Designing a nanobody against barstar

The target is barstar, the bacterial inhibitor of the ribonuclease barnase. The site is a largely helical surface that combines an acidic stretch, a group of nonpolar side chains flanked by arginines, and a short loop.

Target sequence: MRGSLDAFNDILGGGFGTPDNGWVLRWLNSELSRSALGYEATARRLQRLLRTCHPSNRPAIQVRLLRAEREEGATLFDEIVEIIRDHGPDPDQPQDGIRLELL

Starting binder, a nanobody (VHH): QVQLQESGGGLVQPGGSLRLSCSASGSLALVKSMGWYRQALGKQRELVANIKVNGRTSYIDSVKGRFTISRDNAKNMVYLQMNSLKPEDTAVYFCNANLYILLGLPGGINYWGQGTQVTVSS

Numbering runs sequentially along each chain and follows no antibody scheme. Every substitution is in the binder, whose recognition loops are CDR1, CDR2 and CDR3. Each mutant is made from, and compared with, the best design so far, called the reference. All structures and outcomes here are a computer's estimate of the interface, and none has been measured at the bench.

1. Problem: In CDR3, I101 rests against target R64 and hydrogen-bonds through its backbone to E79. Is predicted binding lower or higher after I101S? Solution: It is predicted to be lower, so the starting design remains the reference. The mutant cannot be placed reliably on the target. Serine may offer too little nonpolar surface to hold the original arrangement.

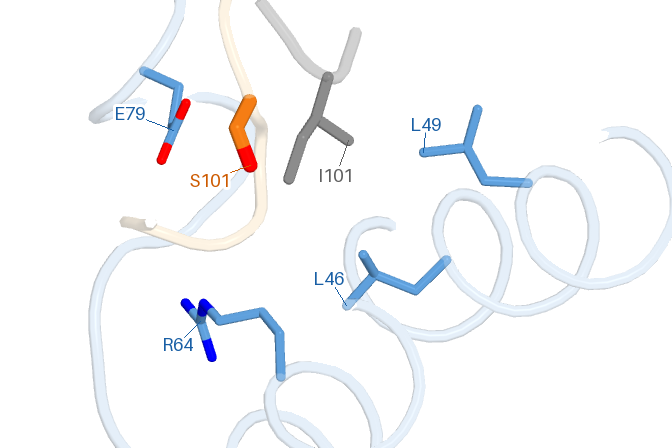
I101S, with the old side chain in gray, the new one in orange, and target L46, L49, R64 and E79 in blue. The close-ups each come from a single predicted structure, whose polar contacts are dashed; the text goes by what most predictions agree on, which may be fewer bonds.

2. Problem: In CDR1, K32 forms a salt bridge with target E82, while binder I101 meets R64 and E79. Would K32Y/I101G tighten or loosen the modelled grip? Solution: The modelled grip loosens, and no dependable pose emerges. Losing either the positive charge or the nonpolar side chain could be responsible.

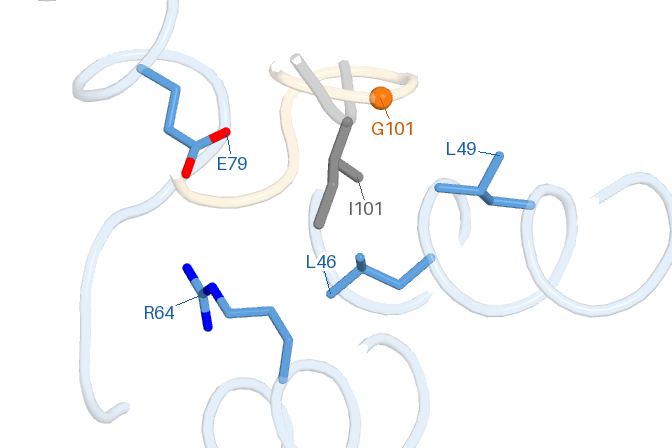
I101G beside target L46, L49, R64 and E79.

3. Problem: Binder I101 touches target R64 and E79, and the backbone of G107, also in CDR3, bonds to target N57. Is it true that I101D/G107Q is predicted to bind more poorly? Solution: No, predicted binding is comparable, and the reference stays. D101 only grazes E79, and Q107 has no steady partner. The binder shifts, losing the K32 salt bridge and some Y100 packing, while its A29, L30 and I51 reach target N9, F8 and F16, respectively. These gains may offset the losses, so the tie says little about aspartate in the original pose.

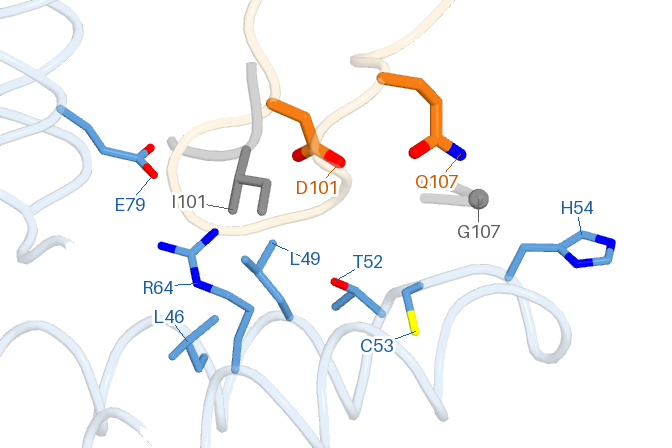
I101D/G107Q with target L46, L49, T52, C53, H54, R64 and E79.

4. Problem: In CDR3, Y100 lies against target E79, E82 and I83 and hydrogen-bonds to D86, while binder G107 bonds to N57. Does Y100F/G107D make the modelled binder stickier? Solution: No, it is predicted to be less sticky. Its placement is uncertain, and the effect of removing the hydroxyl cannot be separated from that of replacing a flexible glycine with an acid.

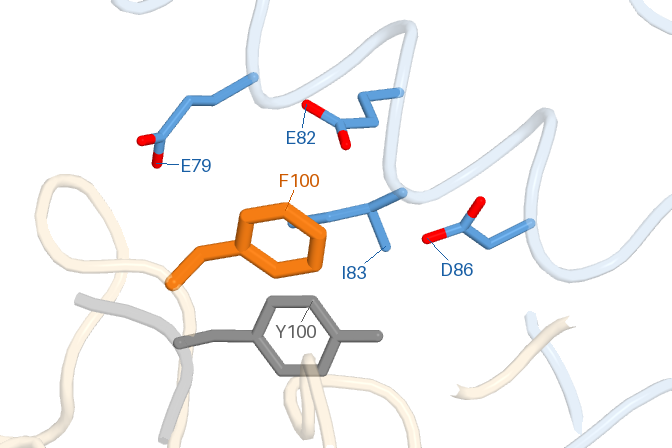
Y100F beside target E79, E82, I83 and D86.

5. Problem: Binder K32 pairs with target E82, and Y100 lies along the same acidic helix. Does K32R/Y100M give the target a stronger predicted partner? Solution: No, a weaker one is predicted, with no trustworthy pose. Arginine keeps the charge, so its different shape or the loss of the tyrosine may be the cause.

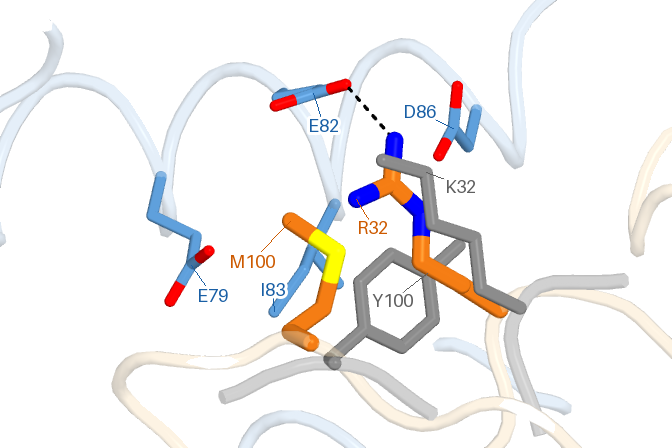
K32R/Y100M with target E79, E82, I83 and D86.

6. Problem: In CDR3, L103 only brushes target R45. Is predicted binding lower or higher after L103S? Solution: It is predicted to be higher, and this mutant becomes the reference. S103 has no lasting contact, but the binder shifts: its I101 gains packing against target L46, L76 and E79, while its V53 leaves H87. Removing a bulky, little-used side chain may let the loop settle better.

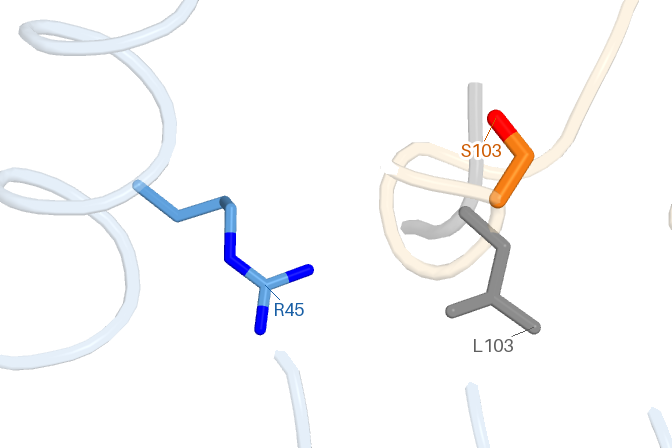
L103S beside target R45.

7. Problem: In CDR3, G108 lightly touches target C53, N57 and I61. Would G108A tighten or loosen the modelled grip? Solution: The modelled grip loosens. A108 finds no steady partner, and backbone hydrogen bonds disappear from binder P106 to target T52 and C53, and from binder I109 to N57. The loop may need glycine's small size or backbone freedom here.

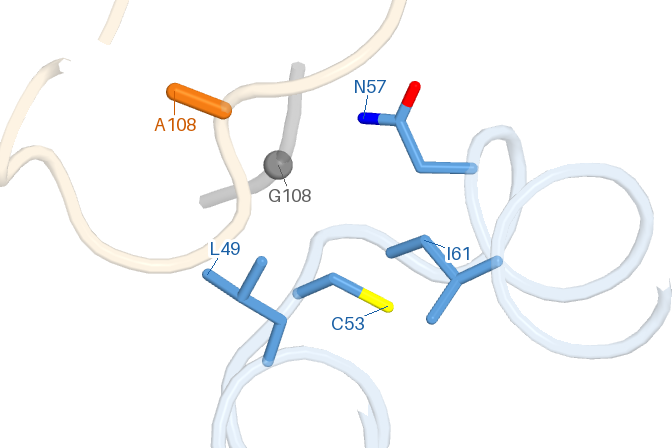
G108A with target L49, C53, N57 and I61.

8. Problem: The backbone of P106, in CDR3, hydrogen-bonds to target T52 and to the backbone of C53. Is it true that P106N is predicted to bind more poorly? Solution: Yes, predicted binding falls. N106 merely skims T52, and both bonds are gone. Proline's ring probably holds the backbone in a shape that suits the target loop.

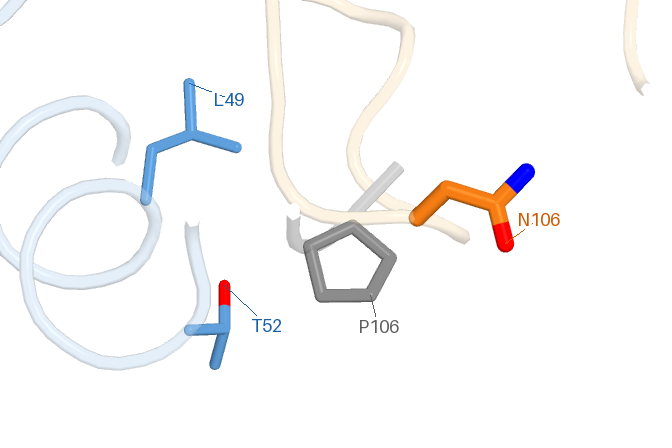
P106N beside target L49 and T52.

9. Problem: Binder Y100 contacts target E79, E82, I83 and D86, whereas L105, also in CDR3, just reaches L49. Does Y100G/L105Y give the target a stronger predicted partner? Solution: No, a weaker one is predicted. G100 grazes E79, Y105 has no stable contact, and binder L102 loses its hold on target L76 and E79. New contacts, including a salt bridge from binder K32 to E79, apparently fail to compensate. The missing ring at 100 is a plausible cause, though L105Y may contribute.

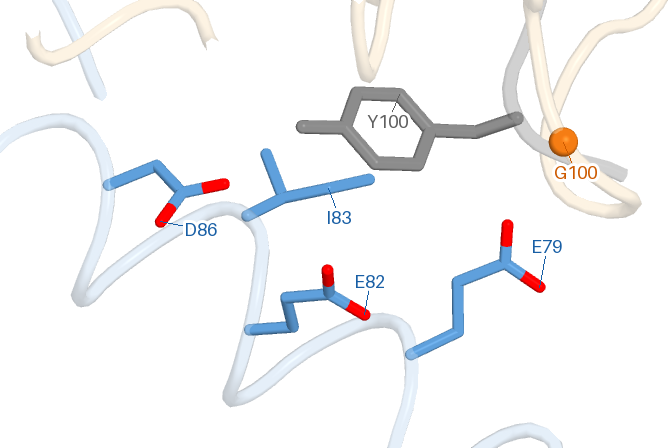
Y100G beside target E79, E82, I83 and D86.

10. Problem: In CDR2, K52 makes faint contact with target E82 and D86, and binder Y100 packs along that helix, bonding to D86. Does K52E/Y100F make the modelled binder stickier? Solution: No, it is predicted to be about equally sticky, and neither substitution is kept. E52 has no steady contact, while F100 loses the hydrogen bond but still packs against E79, E82 and I83. This suggests that the ring matters more than its hydroxyl.

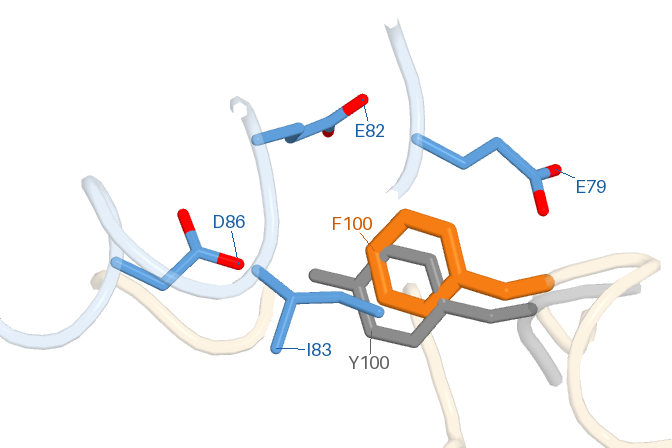
Y100F with target E79, E82, I83 and D86.

11. Problem: In CDR2, N54 rests on target D86. Is predicted binding lower or higher after N54R? Solution: Neither; the prediction is essentially the same, and the reference stays. R54 packs against target T18, D86, H87 and D90 and hydrogen-bonds to the backbones of D86, H87 and G88. The cost of immobilizing and desolvating a long, charged side chain may cancel these gains.

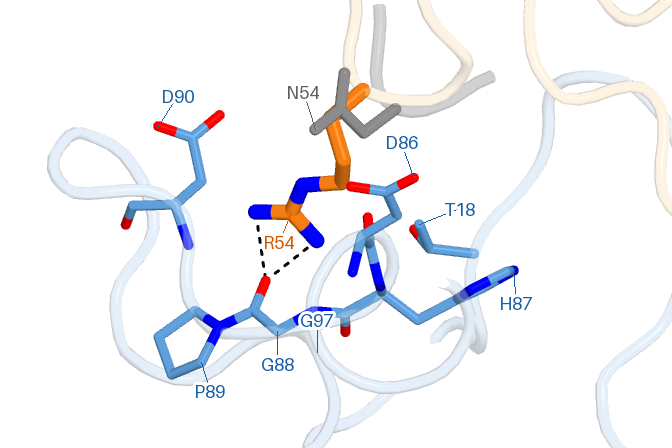
N54R with target T18, D86, H87, G88 and D90.

12. Problem: Binder G107 now forms a backbone-to-backbone hydrogen bond with target H54. Would G107I tighten or loosen the modelled grip? Solution: The modelled grip loosens. I107 keeps the same bond, so the contacts do not explain the result. A branched residue may strain a turn that glycine adopts easily.

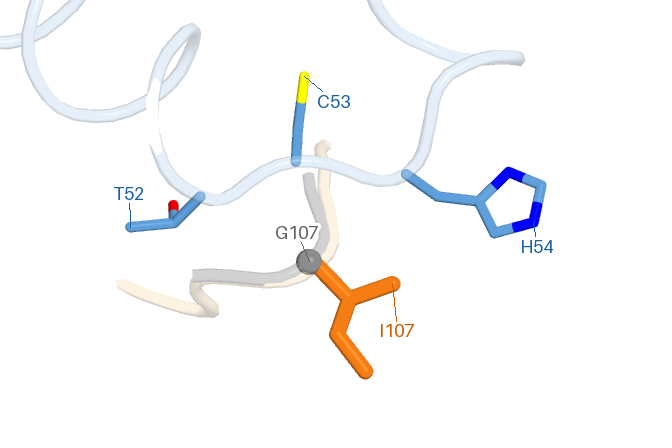
G107I beside target T52, C53 and H54.

13. Problem: In CDR1, L30 skims target N9 and I83, while binder I101 packs against L46, L76 and E79. Is it true that L30G/I101L is predicted to bind more poorly? Solution: No, it is predicted to bind more strongly and becomes the reference. G30 only grazes N9. L101 keeps the backbone bond to E79 and packs against target R45, L46, R64 and L76. Leucine may fit better among these leucines and arginine stems, although neither substitution is tested alone.

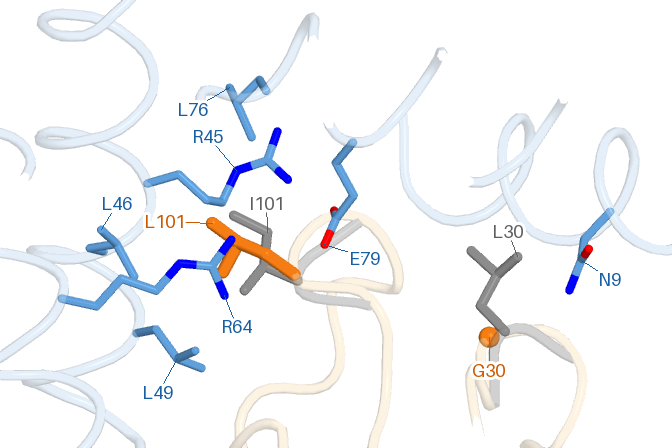
L30G/I101L with target N9, R45, L46, L49, R64, L76 and E79.

14. Problem: Binder K32 now touches target E82 and D86 only lightly, and G107 bonds to the backbone of target H54. Does K32M/G107L make the modelled binder stickier? Solution: No, it is predicted to be far less sticky, and no reliable pose is found. Lost charge near the acidic helix, added bulk in the turn, or both may be responsible.

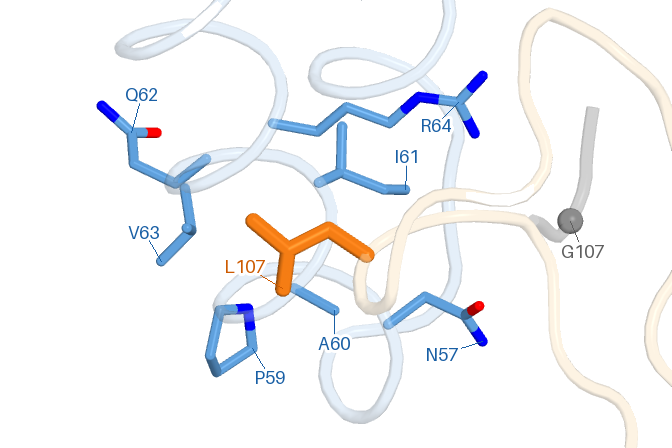
G107L, laid onto the earlier design's pose, with target N57 and P59 through R64.

15. Problem: The backbone of I109, in CDR3, hydrogen-bonds to target N57. Does I109L give the target a stronger predicted partner? Solution: No, a far weaker one is predicted. L109 packs against target I61 but loses the N57 bond. Despite gains elsewhere, binder L101 loses packing against R45 and L76, and binder L102 against I80. Simply moving the side chain's branch point seems to unsettle the loop.

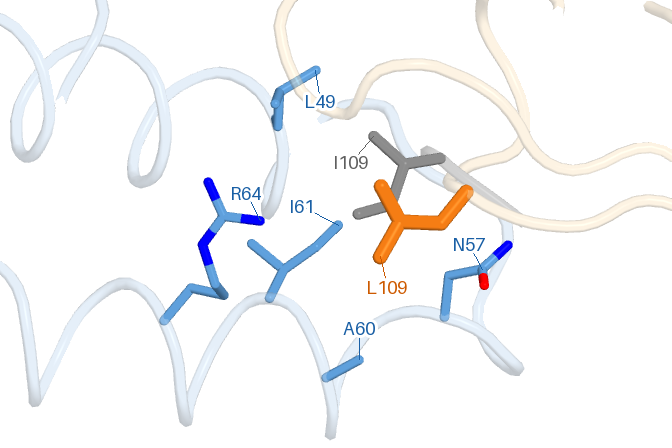
I109L with target L49, N57, A60, I61 and R64.

16. Problem: In CDR3, G104 hydrogen-bonds through its backbone to target R2. Is predicted binding lower or higher after G104D? Solution: It is predicted to be much lower. D104 packs against target R2 and G3, bonds to the G3 backbone and forms a salt bridge with R45. However, binder L101 loses its packing against R45, and P106 its bonds to target T52 and C53. The new charge pair may pull the loop away from more valuable contacts.

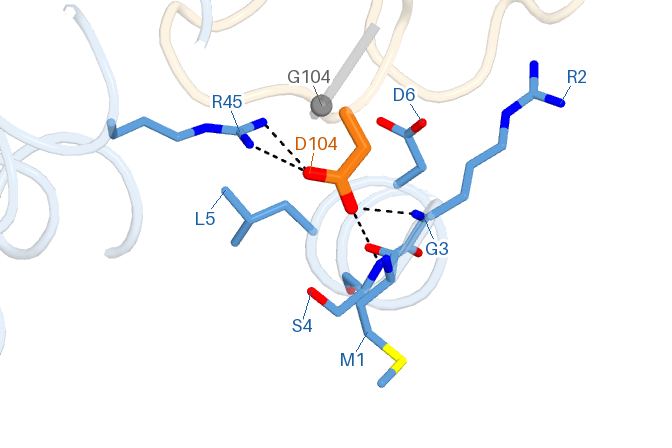
G104D with target M1 through D6 and R45.

17. Problem: Binder I109 holds target N57 by a backbone hydrogen bond. Would I109F tighten or loosen the modelled grip? Solution: The modelled grip loosens. F109 packs against target L46, L49, I61 and R64, but the N57 bond goes, as do the bonds from binder P106 to T52 and C53. Binder G107 bonds to T52 instead, suggesting that the large ring pushes the loop out of register.

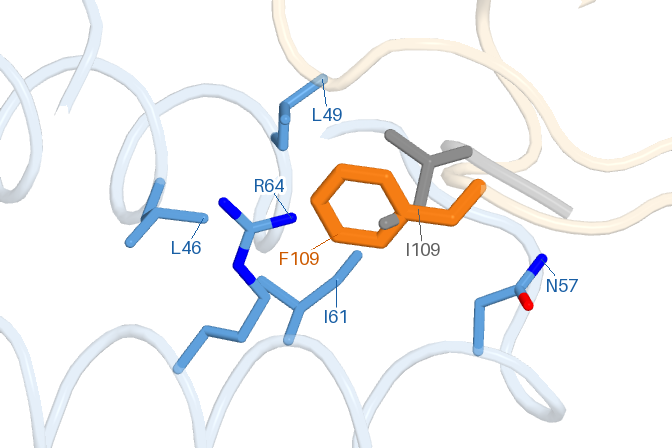
I109F with target L46, L49, N57, I61 and R64.

18. Problem: In CDR3, N110 also makes a backbone hydrogen bond to target N57. Is it true that N110Y is predicted to bind more poorly? Solution: No, it is predicted to bind more strongly and becomes the reference. Y110 keeps that bond, packs against target N57 and A60, and hydrogen-bonds to R64. Binder L101 trades its R64 packing for a backbone bond to R45. Tyrosine probably helps by adding surface and a polar tip while preserving the backbone anchor.

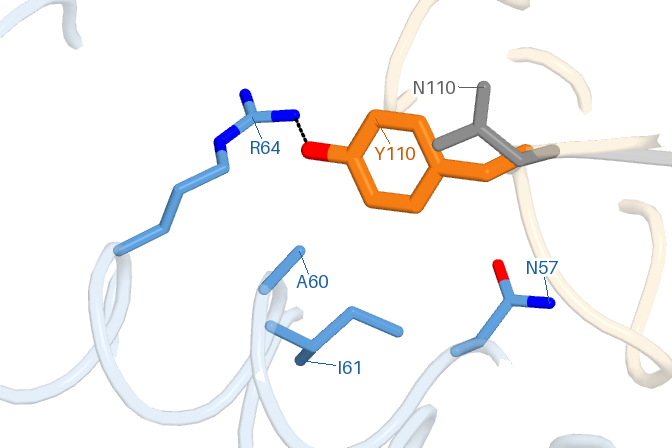
N110Y with target N57, A60, I61 and R64.

19. Problem: Binder Y100 still lies across target E79, E82 and I83 and bonds to D86. Does Y100L make the modelled binder stickier? Solution: No, it is predicted to be far less sticky. L100 meets target L5, E79 and I83 but misses E82 and D86. Binder L102 loses its bond to E79, while binder K32 pairs with E79 and comes close to the like-charged R64. A flat aromatic ring seems to align this region better than leucine does.

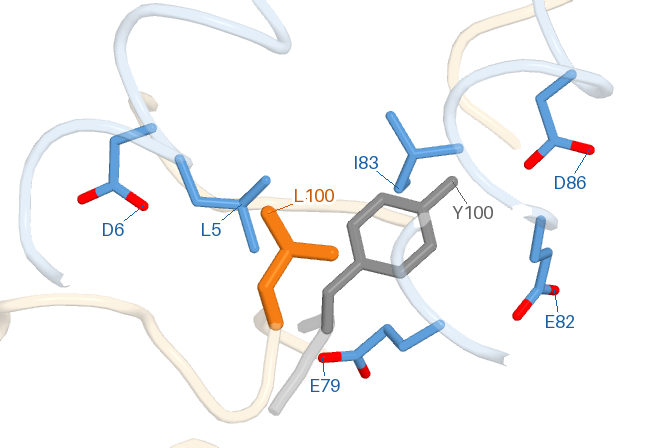
Y100L with target L5, D6, E79, E82, I83 and D86.

The best design overall is mutant 18, which carries L30G/I101L/L103S/N110Y. It is predicted to bind far better than the starting design, with moderate confidence in the modelled interface.

Its sequence: QVQLQESGGGLVQPGGSLRLSCSASGSLAGVKSMGWYRQALGKQRELVANIKVNGRTSYIDSVKGRFTISRDNAKNMVYLQMNSLKPEDTAVYFCNANLYLLSGLPGGIYYWGQGTQVTVSS

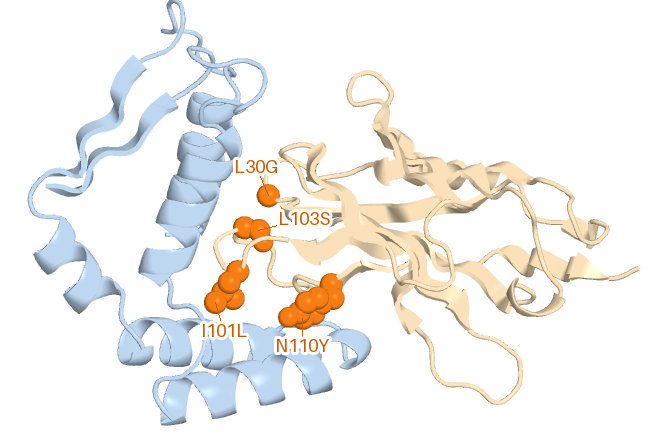
The whole final complex, with the target in pale blue, the binder in pale orange and the side chains that differ from the start as orange spheres.

Against this target, the predictions favor an interface carried mainly by CDR3. Binder position 100 suits an aromatic ring lying across target E79, E82 and I83. Leucines at 101 and 102 together cover target L5, L46, L76 and I80, and their backbones bond to E79. Lysines at 32 and 52 complement the acidic helix, although the charge at 52 appears less important.

Further along CDR3, the predictions favor preserving the backbone bonds to target T52, C53, H54 and N57. That means proline at 106, glycines at 104, 107 and 108, and isoleucine at 109. They also prefer a small, polar serine to leucine at 103, and a tyrosine at 110 that reaches target A60 and R64.

The predictions argue against enlarging those glycines, removing the ring at 100 or reshaping the side chain at 109. They also disfavor an extra salt bridge or broader packing when it comes at the cost of the loop's backbone hydrogen bonds.